# Nanobody variants against an archaeal tRNA-binding protein

The target is a tRNA-binding protein from a Nitrososphaerota archaeon.

Target sequence: MSLSFAEFAKVEMRVGKIVEIDDIPQARNPMYKLKIDLGPLGVKQCVGGVKSHYTRTQLLGRQVVVVVNLQPKSVAGVTSECMMLAAFDEKDIALLTPDREMPLGTKVA

Starting nanobody: QLQLVESGGGLVQAGGSMRLSCAASRNIATYVVGWHRQAPGKQRELVAKILLDRTYYADSVKGRFTISRDNTKNTVYLQMNSLKVEDTAVYYCAARQEWIFVRYWGQGTQVTVSS

Predicted complex (target, then binder):
């Protein structure tokens, strides 16, 4: 069954920038707590299981594509308010980023 | 943190049936849950997976194996029918929470199919 555009349009995606990265010491899986600057939309906290694939240096300051209108969820005692988009398979994860730098909070479709 | 415990493995004759269970320590209704297997000297391979009501089966087991879940028990099952010697492997349960890109594994349960 195909997706209607009206259904797709409910998903709000924006360009953000990773501005803080913290470990989650209580987590048994390799994940980070991230603060993502979304410009006019403010800063949101995400949890992402990218720690085995990215160093802090590769992540800090990186622009990412973020779904911003998901219900928050608790992960290992940390509230995750958004979701970074990535391409992934059984072995690897690649975060999606604009191919040129864009203003923070720019809409993605 | 999600824990997965497999059970139900053992010795079975070729042509027989066996049901594996994967018990989760918390609700996994929105996780992608799958069964993988690893025969001696081989790489681990995906056997079956389930997300909501959508299922996938590897060609080697299609029509013989059925994955299902009981969300009231936080448990996913693999019903294995018409078992073959080549189905002999350690079977692992895996659950993936895709919105944070984290996958959790169980310890595995041995299935041995004798001729």
């Amino acid at each position: 069954m195909s997706l209607s555009f009206a259904e797709f349009a409910k998903v709000e995606m924006r360009v953000g920038k990773i501005v803080e990265i913290d470990d989650i010491p209580q987590a048994r899986n390799p994940m980070y707590k991230l603060k993502i600057d979304l410009g006019p939309l403010g800063v949101k906290q995400c949890v992402g299981g990218v720690k085995s694939h990215y160093t802090r240096t590769q992540l800090l300051g990186r622009q990412v594509v973020v779904v911003v209108n998901l219900q928050p969820k608790s992960v290992a005692g940390v509230t995750s308010e958004c979701m970074m988009l990535a391409a992934f398979d059984e072995k690897d994860i690649a975060l999606l980023t604009p191919d040129r730098e864009m203003p923070l909070g720019t809409k993605v479709a | 943190q999600l824990q997965l415990v497999e059970s139900g493995g053992g010795l079975v004759q070729a042509g027989g049936s066996m049901r594996l269970s994967c018990a989760a320590s918390r609700n996994i209704a929105t996780y992608v849950v799958g069964w993988h297997r690893q025969a001696p000297g081989k790489q681990r391979e995906l056997v079956a997976k389930i997300l909501l009501d959508r299922t996938y089966y590897a060609d080697s087991v299609k029509g013989r194996f059925t994955i299902s879940r009981d969300n009231t028990k936080n448990t996913v099952y693999l019903q294995m029918n018409s078992l073959k010697v080549e189905d002999t492997a350690v079977y692992y349960c895996a659950a993936r929470q895709e919105w944070i890109f984290v996958r959790y594994w169980g310890q595995g349960t041995q299935v041995t199919v004798s001729s």

All structures and binding changes here come from a model's prediction of each variant's interface, not from measurement.

## V102->P

What does proline do at position 102, in the binder's CDR3 loop?

Result: Predicted binding is weaker than for the starting design. Valine rests against target N29, while the variant cannot be placed reliably. Proline may restrict the loop's backbone unfavorably.

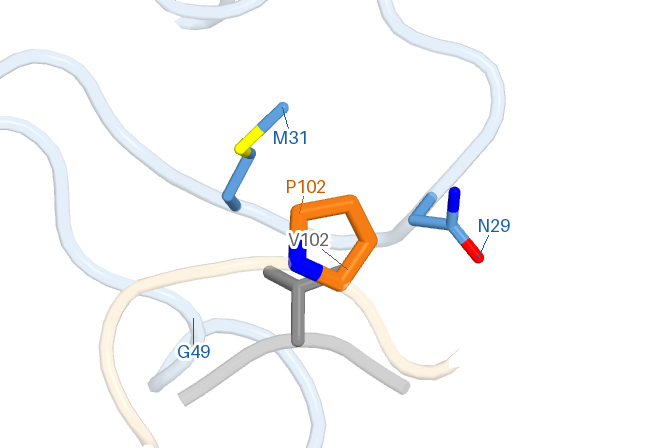
V102->P near target N29, M31 and G49, with the old side chain gray, the new one orange and target residues blue. Here and below, any dashes link polar atoms that lie close in one sampled model; a bond that most other predictions lack is treated as absent in the text.

## W99->Y + V102->F

How do tyrosine and phenylalanine fare at these CDR3 positions?

Result: The pair comes out behind in the prediction. The incumbent's W99 lies against target L70, K73, S80 and M83. The variant's pose is uncertain, so neither replacement can be singled out.

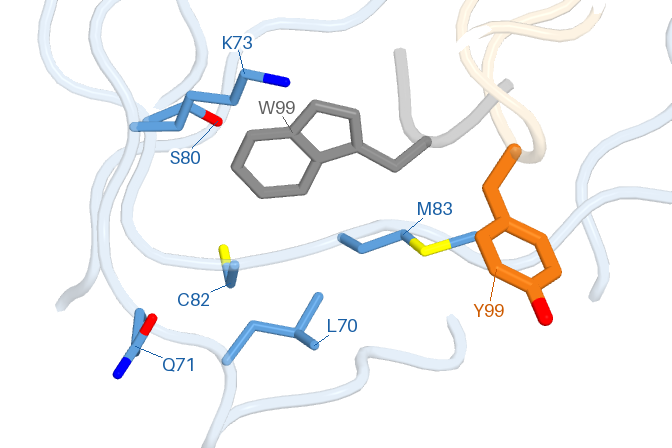
W99->Y, overlaid on the incumbent's pose, near target L70, K73, S80 and M83.

## W99->R + I100->D

What if two hydrophobic CDR3 residues become charged?

Result: Predicted affinity is lower. Binder I100 touches target V47 and V75 and forms a backbone hydrogen bond with G49. No dependable pose emerges, but burying aspartate there could be costly.

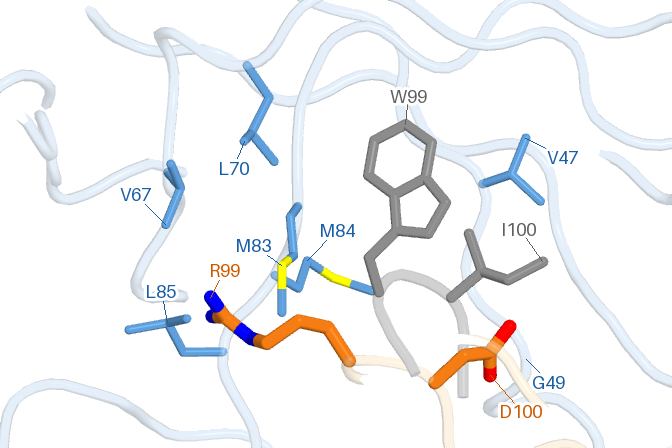
W99->R + I100->D, overlaid on the incumbent's pose, near target V47, G49, L70 and M83.

## E98->R + F101->L

What follows from a charge reversal and a smaller hydrophobic residue in CDR3?

Result: Predicted binding is much stronger, and this variant becomes the incumbent. E98 lay against target F88, whereas R98 only grazes M83. L101 keeps target A86, F88 and I93 but gives up M84, and binder V32 in CDR1 now reaches F88. Leucine may fit better, or removing an acid may suit a surface bearing D89 and E90; the effects cannot be separated.

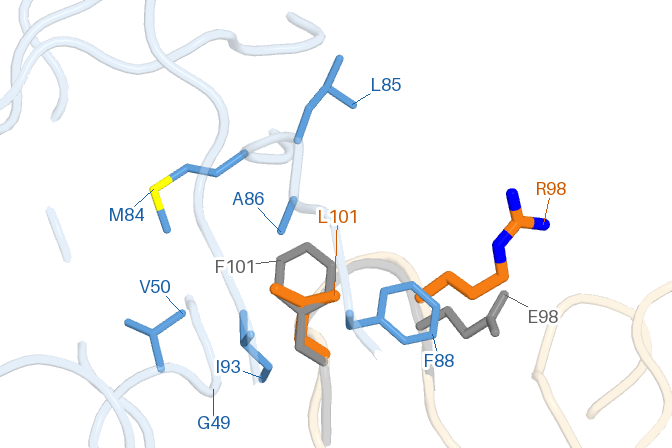
E98->R + F101->L with target M84, A86, F88 and I93.

## R103->S

How does serine compare with arginine at CDR3 position 103?

Result: The predicted effect is negative. R103 forms a salt bridge with target E90 and hydrogen-bonds to its backbone. Serine, short and neutral, merely brushes target N29, so the lost bonds probably explain the decline.

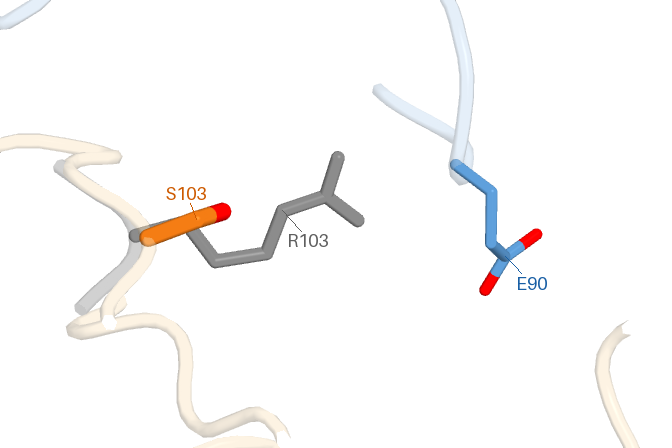
R103->S beside target E90.

## I100->T + V102->L

What happens with a polar residue at 100 and a longer one at 102?

Result: Predicted affinity is far lower. In the incumbent, I100 meets target V47 and V75, and V102 meets N29 and M31. The variant has no trustworthy pose, though threonine plausibly suits the two target valines poorly.

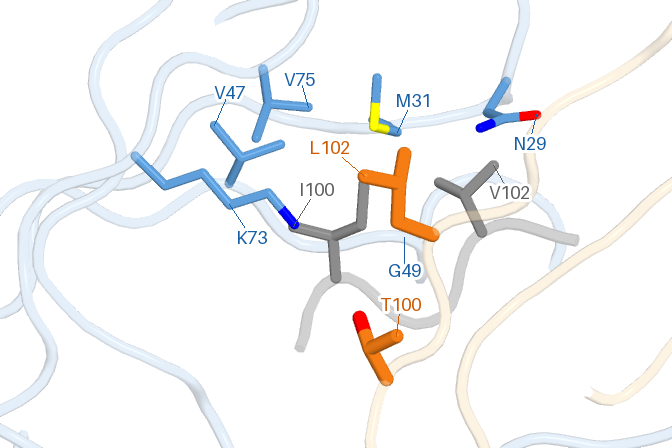
I100->T + V102->L with target N29, M31, V47 and V75.

## R96->L + V102->M

What do leucine and methionine bring to CDR3?

Result: The pair is predicted to be harmless but no gain, so the incumbent stays. L96 still touches target F88, and M102 adds target P30 and G49. Gains may be offset by losses elsewhere, including binder W99 against M83 and binder L101 against F88.

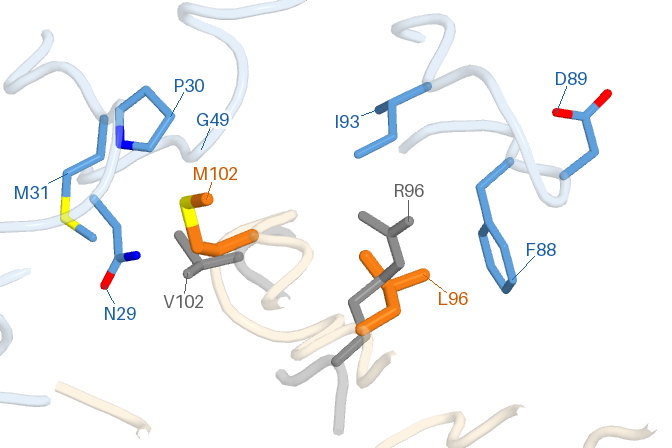
R96->L + V102->M with target N29, P30, M31 and F88.

## R96->D

Does the sign of the charge at binder position 96 matter?

Result: Predicted binding is much weaker with aspartate. It still touches target F88, but binder V32 loses that contact, and binder K49 and R103 both lose salt bridges to E90. An acid may be unwelcome near target D89 and E90.

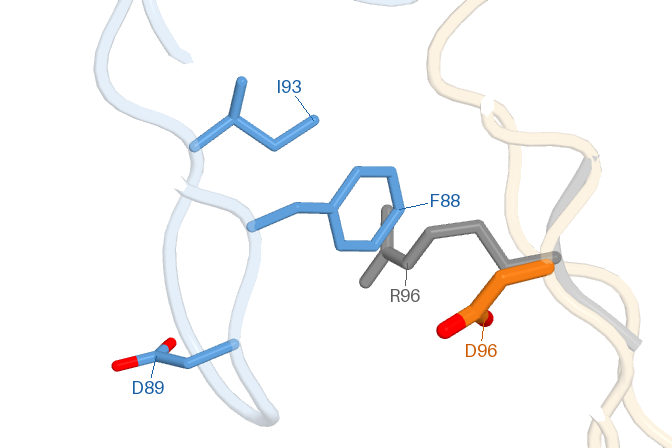
R96->D with target F88, D89 and I93.

## W99->I + Y104->Q

What comes of exchanging two CDR3 aromatics for smaller residues?

Result: This variant comes out behind in the prediction. W99 spans target L70, P72, K73, S80, C82 and M83, hydrogen-bonding to S80 and the C82 backbone; isoleucine retains only M83. Q104 hydrogen-bonds to target N29, where tyrosine rested, apparently without making up the difference.

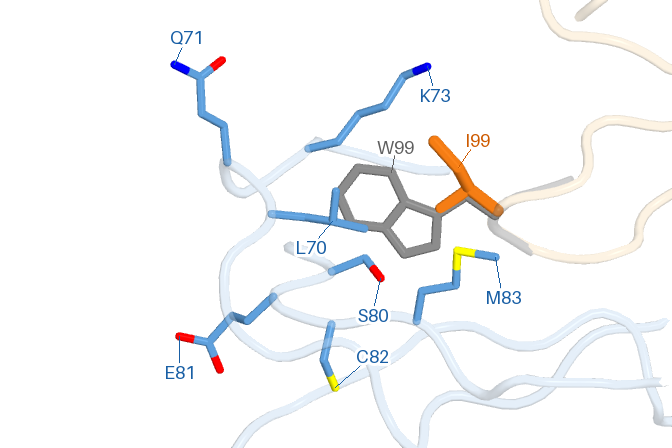
W99->I with target L70, K73, S80, C82 and M83.

## R96->H

How does histidine serve at binder position 96?

Result: It is predicted to be very harmful. Arginine lies against target F88, but the variant cannot be positioned with confidence, so contacts do not explain the drop.

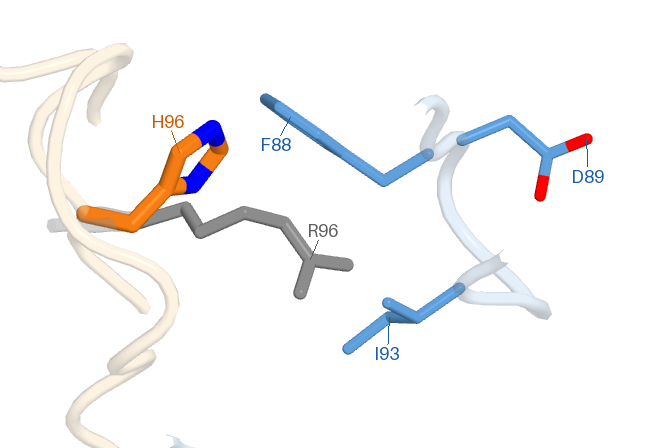
R96->H with target F88, D89 and I93.

## R96->F

How does phenylalanine serve at the same position?

Result: Predicted affinity is higher, making this the incumbent. F96 reaches target I93 as well as F88, suggesting that a nonpolar ring suits this hydrophobic patch. Binder R98 takes over from L101 against F88, and binder H36 meets E90. Binder R103 trades its E90 salt bridge for a hydrogen bond to the D89 backbone.

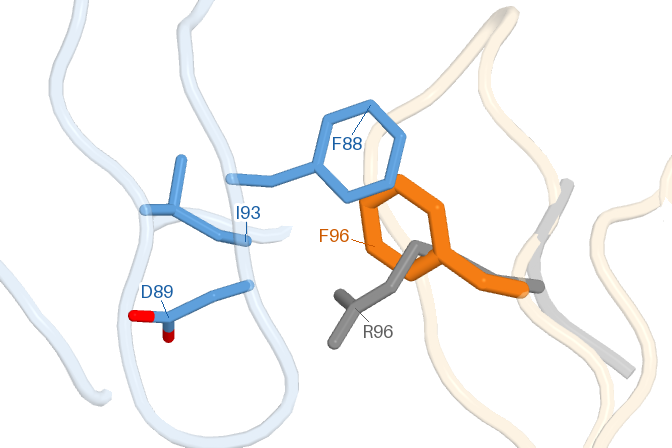
R96->F with target F88, D89 and I93.

## R98->H + I100->V

What is the effect of shortening these two CDR3 side chains?

Result: The predicted effect is strongly negative. H98 keeps target F88, and V100 keeps V47 and the G49 backbone bond but loses V75. That gap may matter, although the loss of arginine's charge could too.

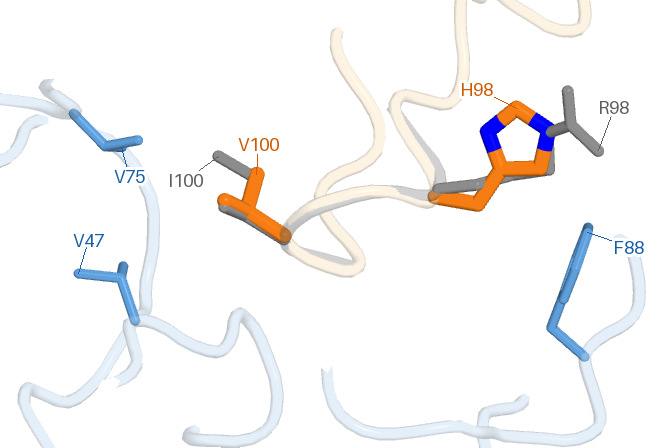
R98->H + I100->V with target V47, V75 and F88.

## W99->F + L101->F

What if binder positions 99 and 101 both carry phenylalanine?

Result: Predicted binding is weaker. F99 adds target L70 and S80 to the K73 and M83 that tryptophan touches in this incumbent. F101 adds G49, M84 and L85 to A86 and I93. These broader contacts do not account for the decline.

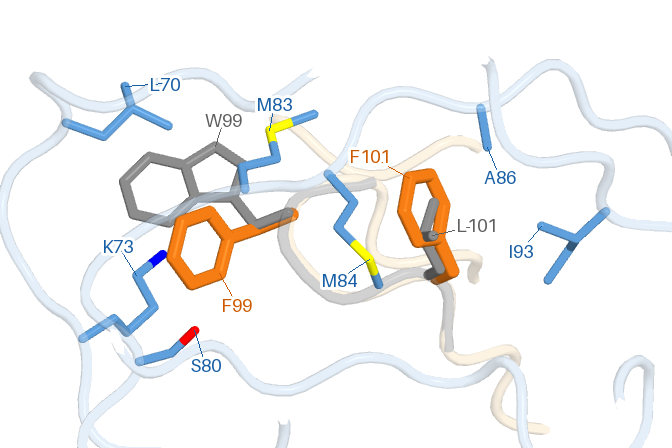
W99->F + L101->F with target L70, K73, M83, M84, A86 and I93.

## Q97->D + W99->R

How does CDR3 respond to an added acid and base?

Result: The variant comes out ahead in the prediction and becomes the incumbent. Q97 hardly reached target K73, whereas D97 forms a salt bridge with it. R99 keeps K73 and M83, adds L70, and hydrogen-bonds to the target backbone at Q71 and S80. Arginine's long stem and polar tip seem suited to this mixed surface, but either replacement could supply the gain.

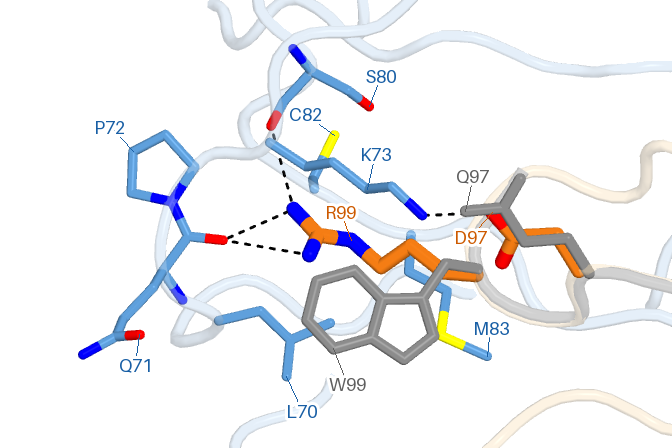
Q97->D + W99->R with target L70, Q71, K73, S80 and M83.

## K49->Y + V102->Q

What does tyrosine in CDR2 do alongside glutamine in CDR3?

Result: Predicted affinity is about unchanged, and the incumbent stays. Binder K49's salt bridge to target E90 disappears, with tyrosine finding no lasting partner, while Q102 keeps target N29 and M31. That bridge appears dispensable in this combination.

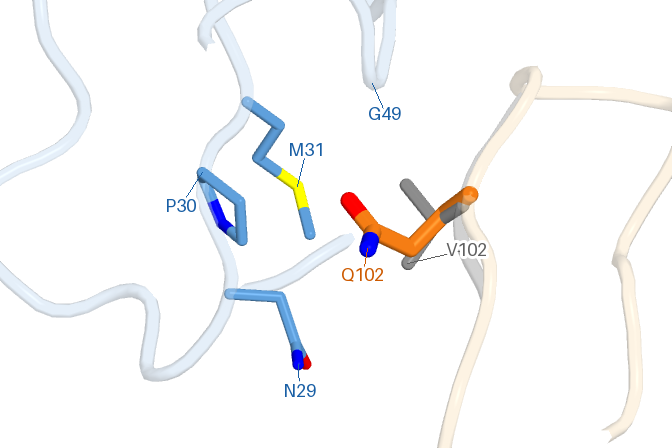
V102->Q with target N29, P30, M31 and G49.

## I100->L + R103->E

What happens with an isomer at binder position 100 and reversed charge at 103?

Result: The pair is predicted to be harmful. L100 preserves isoleucine's contacts, but E103 loses target D89 and E90 and only skims N29. Framework residue Q1 also loses its hold on target Q26, A27 and A76. Repulsion between acids is a plausible cause.

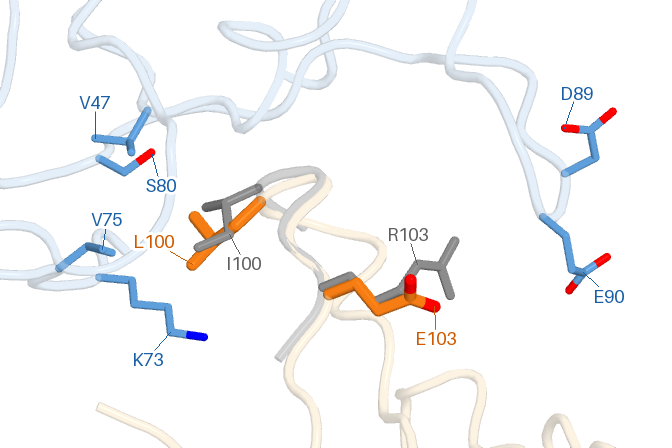
I100->L + R103->E with target V47, V75, D89 and E90.

## F96->N + R98->K

How do asparagine and lysine fare opposite target F88?

Result: Predicted binding is far weaker. N96 keeps F88 but loses I93, while K98 leaves F88 and scarcely meets M83. Binder V32 also loses F88. Binder L101 regains F88 and R103 its E90 salt bridge, apparently too little to offset the disturbed hydrophobic patch.

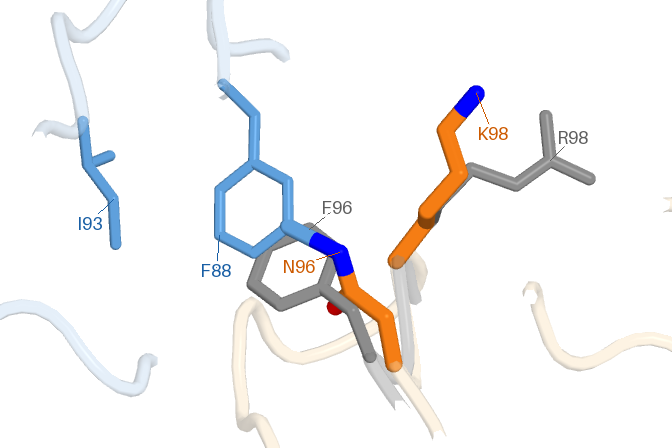
F96->N + R98->K with target F88 and I93.

## R96->F + Q97->D + E98->R + W99->R + F101->L

The best design overall carries these five replacements. Its modelled interface is confident, and its predicted binding is much stronger than the starting nanobody's.

Final sequence: QLQLVESGGGLVQAGGSMRLSCAASRNIATYVVGWHRQAPGKQRELVAKILLDRTYYADSVKGRFTISRDNTKNTVYLQMNSLKVEDTAVYYCAAFDRRILVRYWGQGTQVTVSS

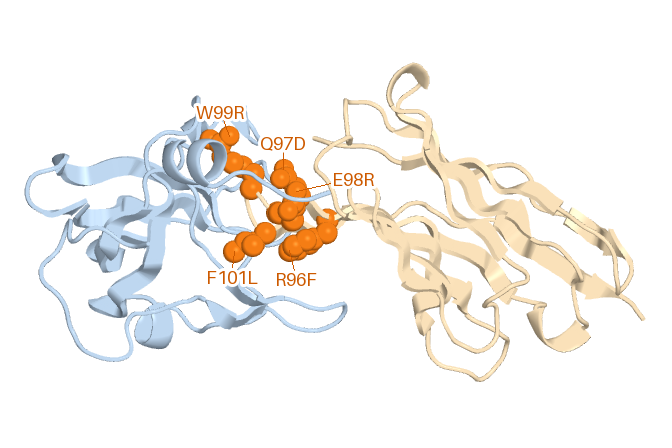
The final complex, with the target pale blue, the binder pale orange and side chains that differ from the start as orange spheres.

## What does this target want from a binder?

The predictions favor an interface carried mainly by CDR3. Target A86, F88 and I93 are best covered by binder F96, R98 and L101, supported by V32, with the clearest evidence for phenylalanine at 96. Binder I100 supplies a hydrophobic side chain for target V47 and V75 and a backbone bond to G49.

Around that core, the predictions favor an acid at 97 facing target K73, together with arginine at 99 reaching the Q71 and S80 backbone. They also favor arginine at 103, beside target D89 and E90. Binder position 102 accepts valine, or methionine or glutamine in the combinations tried.

The predictions argue against aspartate or histidine at 96, proline at 102 and serine at 103. Paired replacements also cast doubt on asparagine at 96, smaller or polar residues at 100, phenylalanine at 101 and an acid at 103. Such doubts depend on context: W99->R appears both in a variant with weaker predicted binding and in the best design.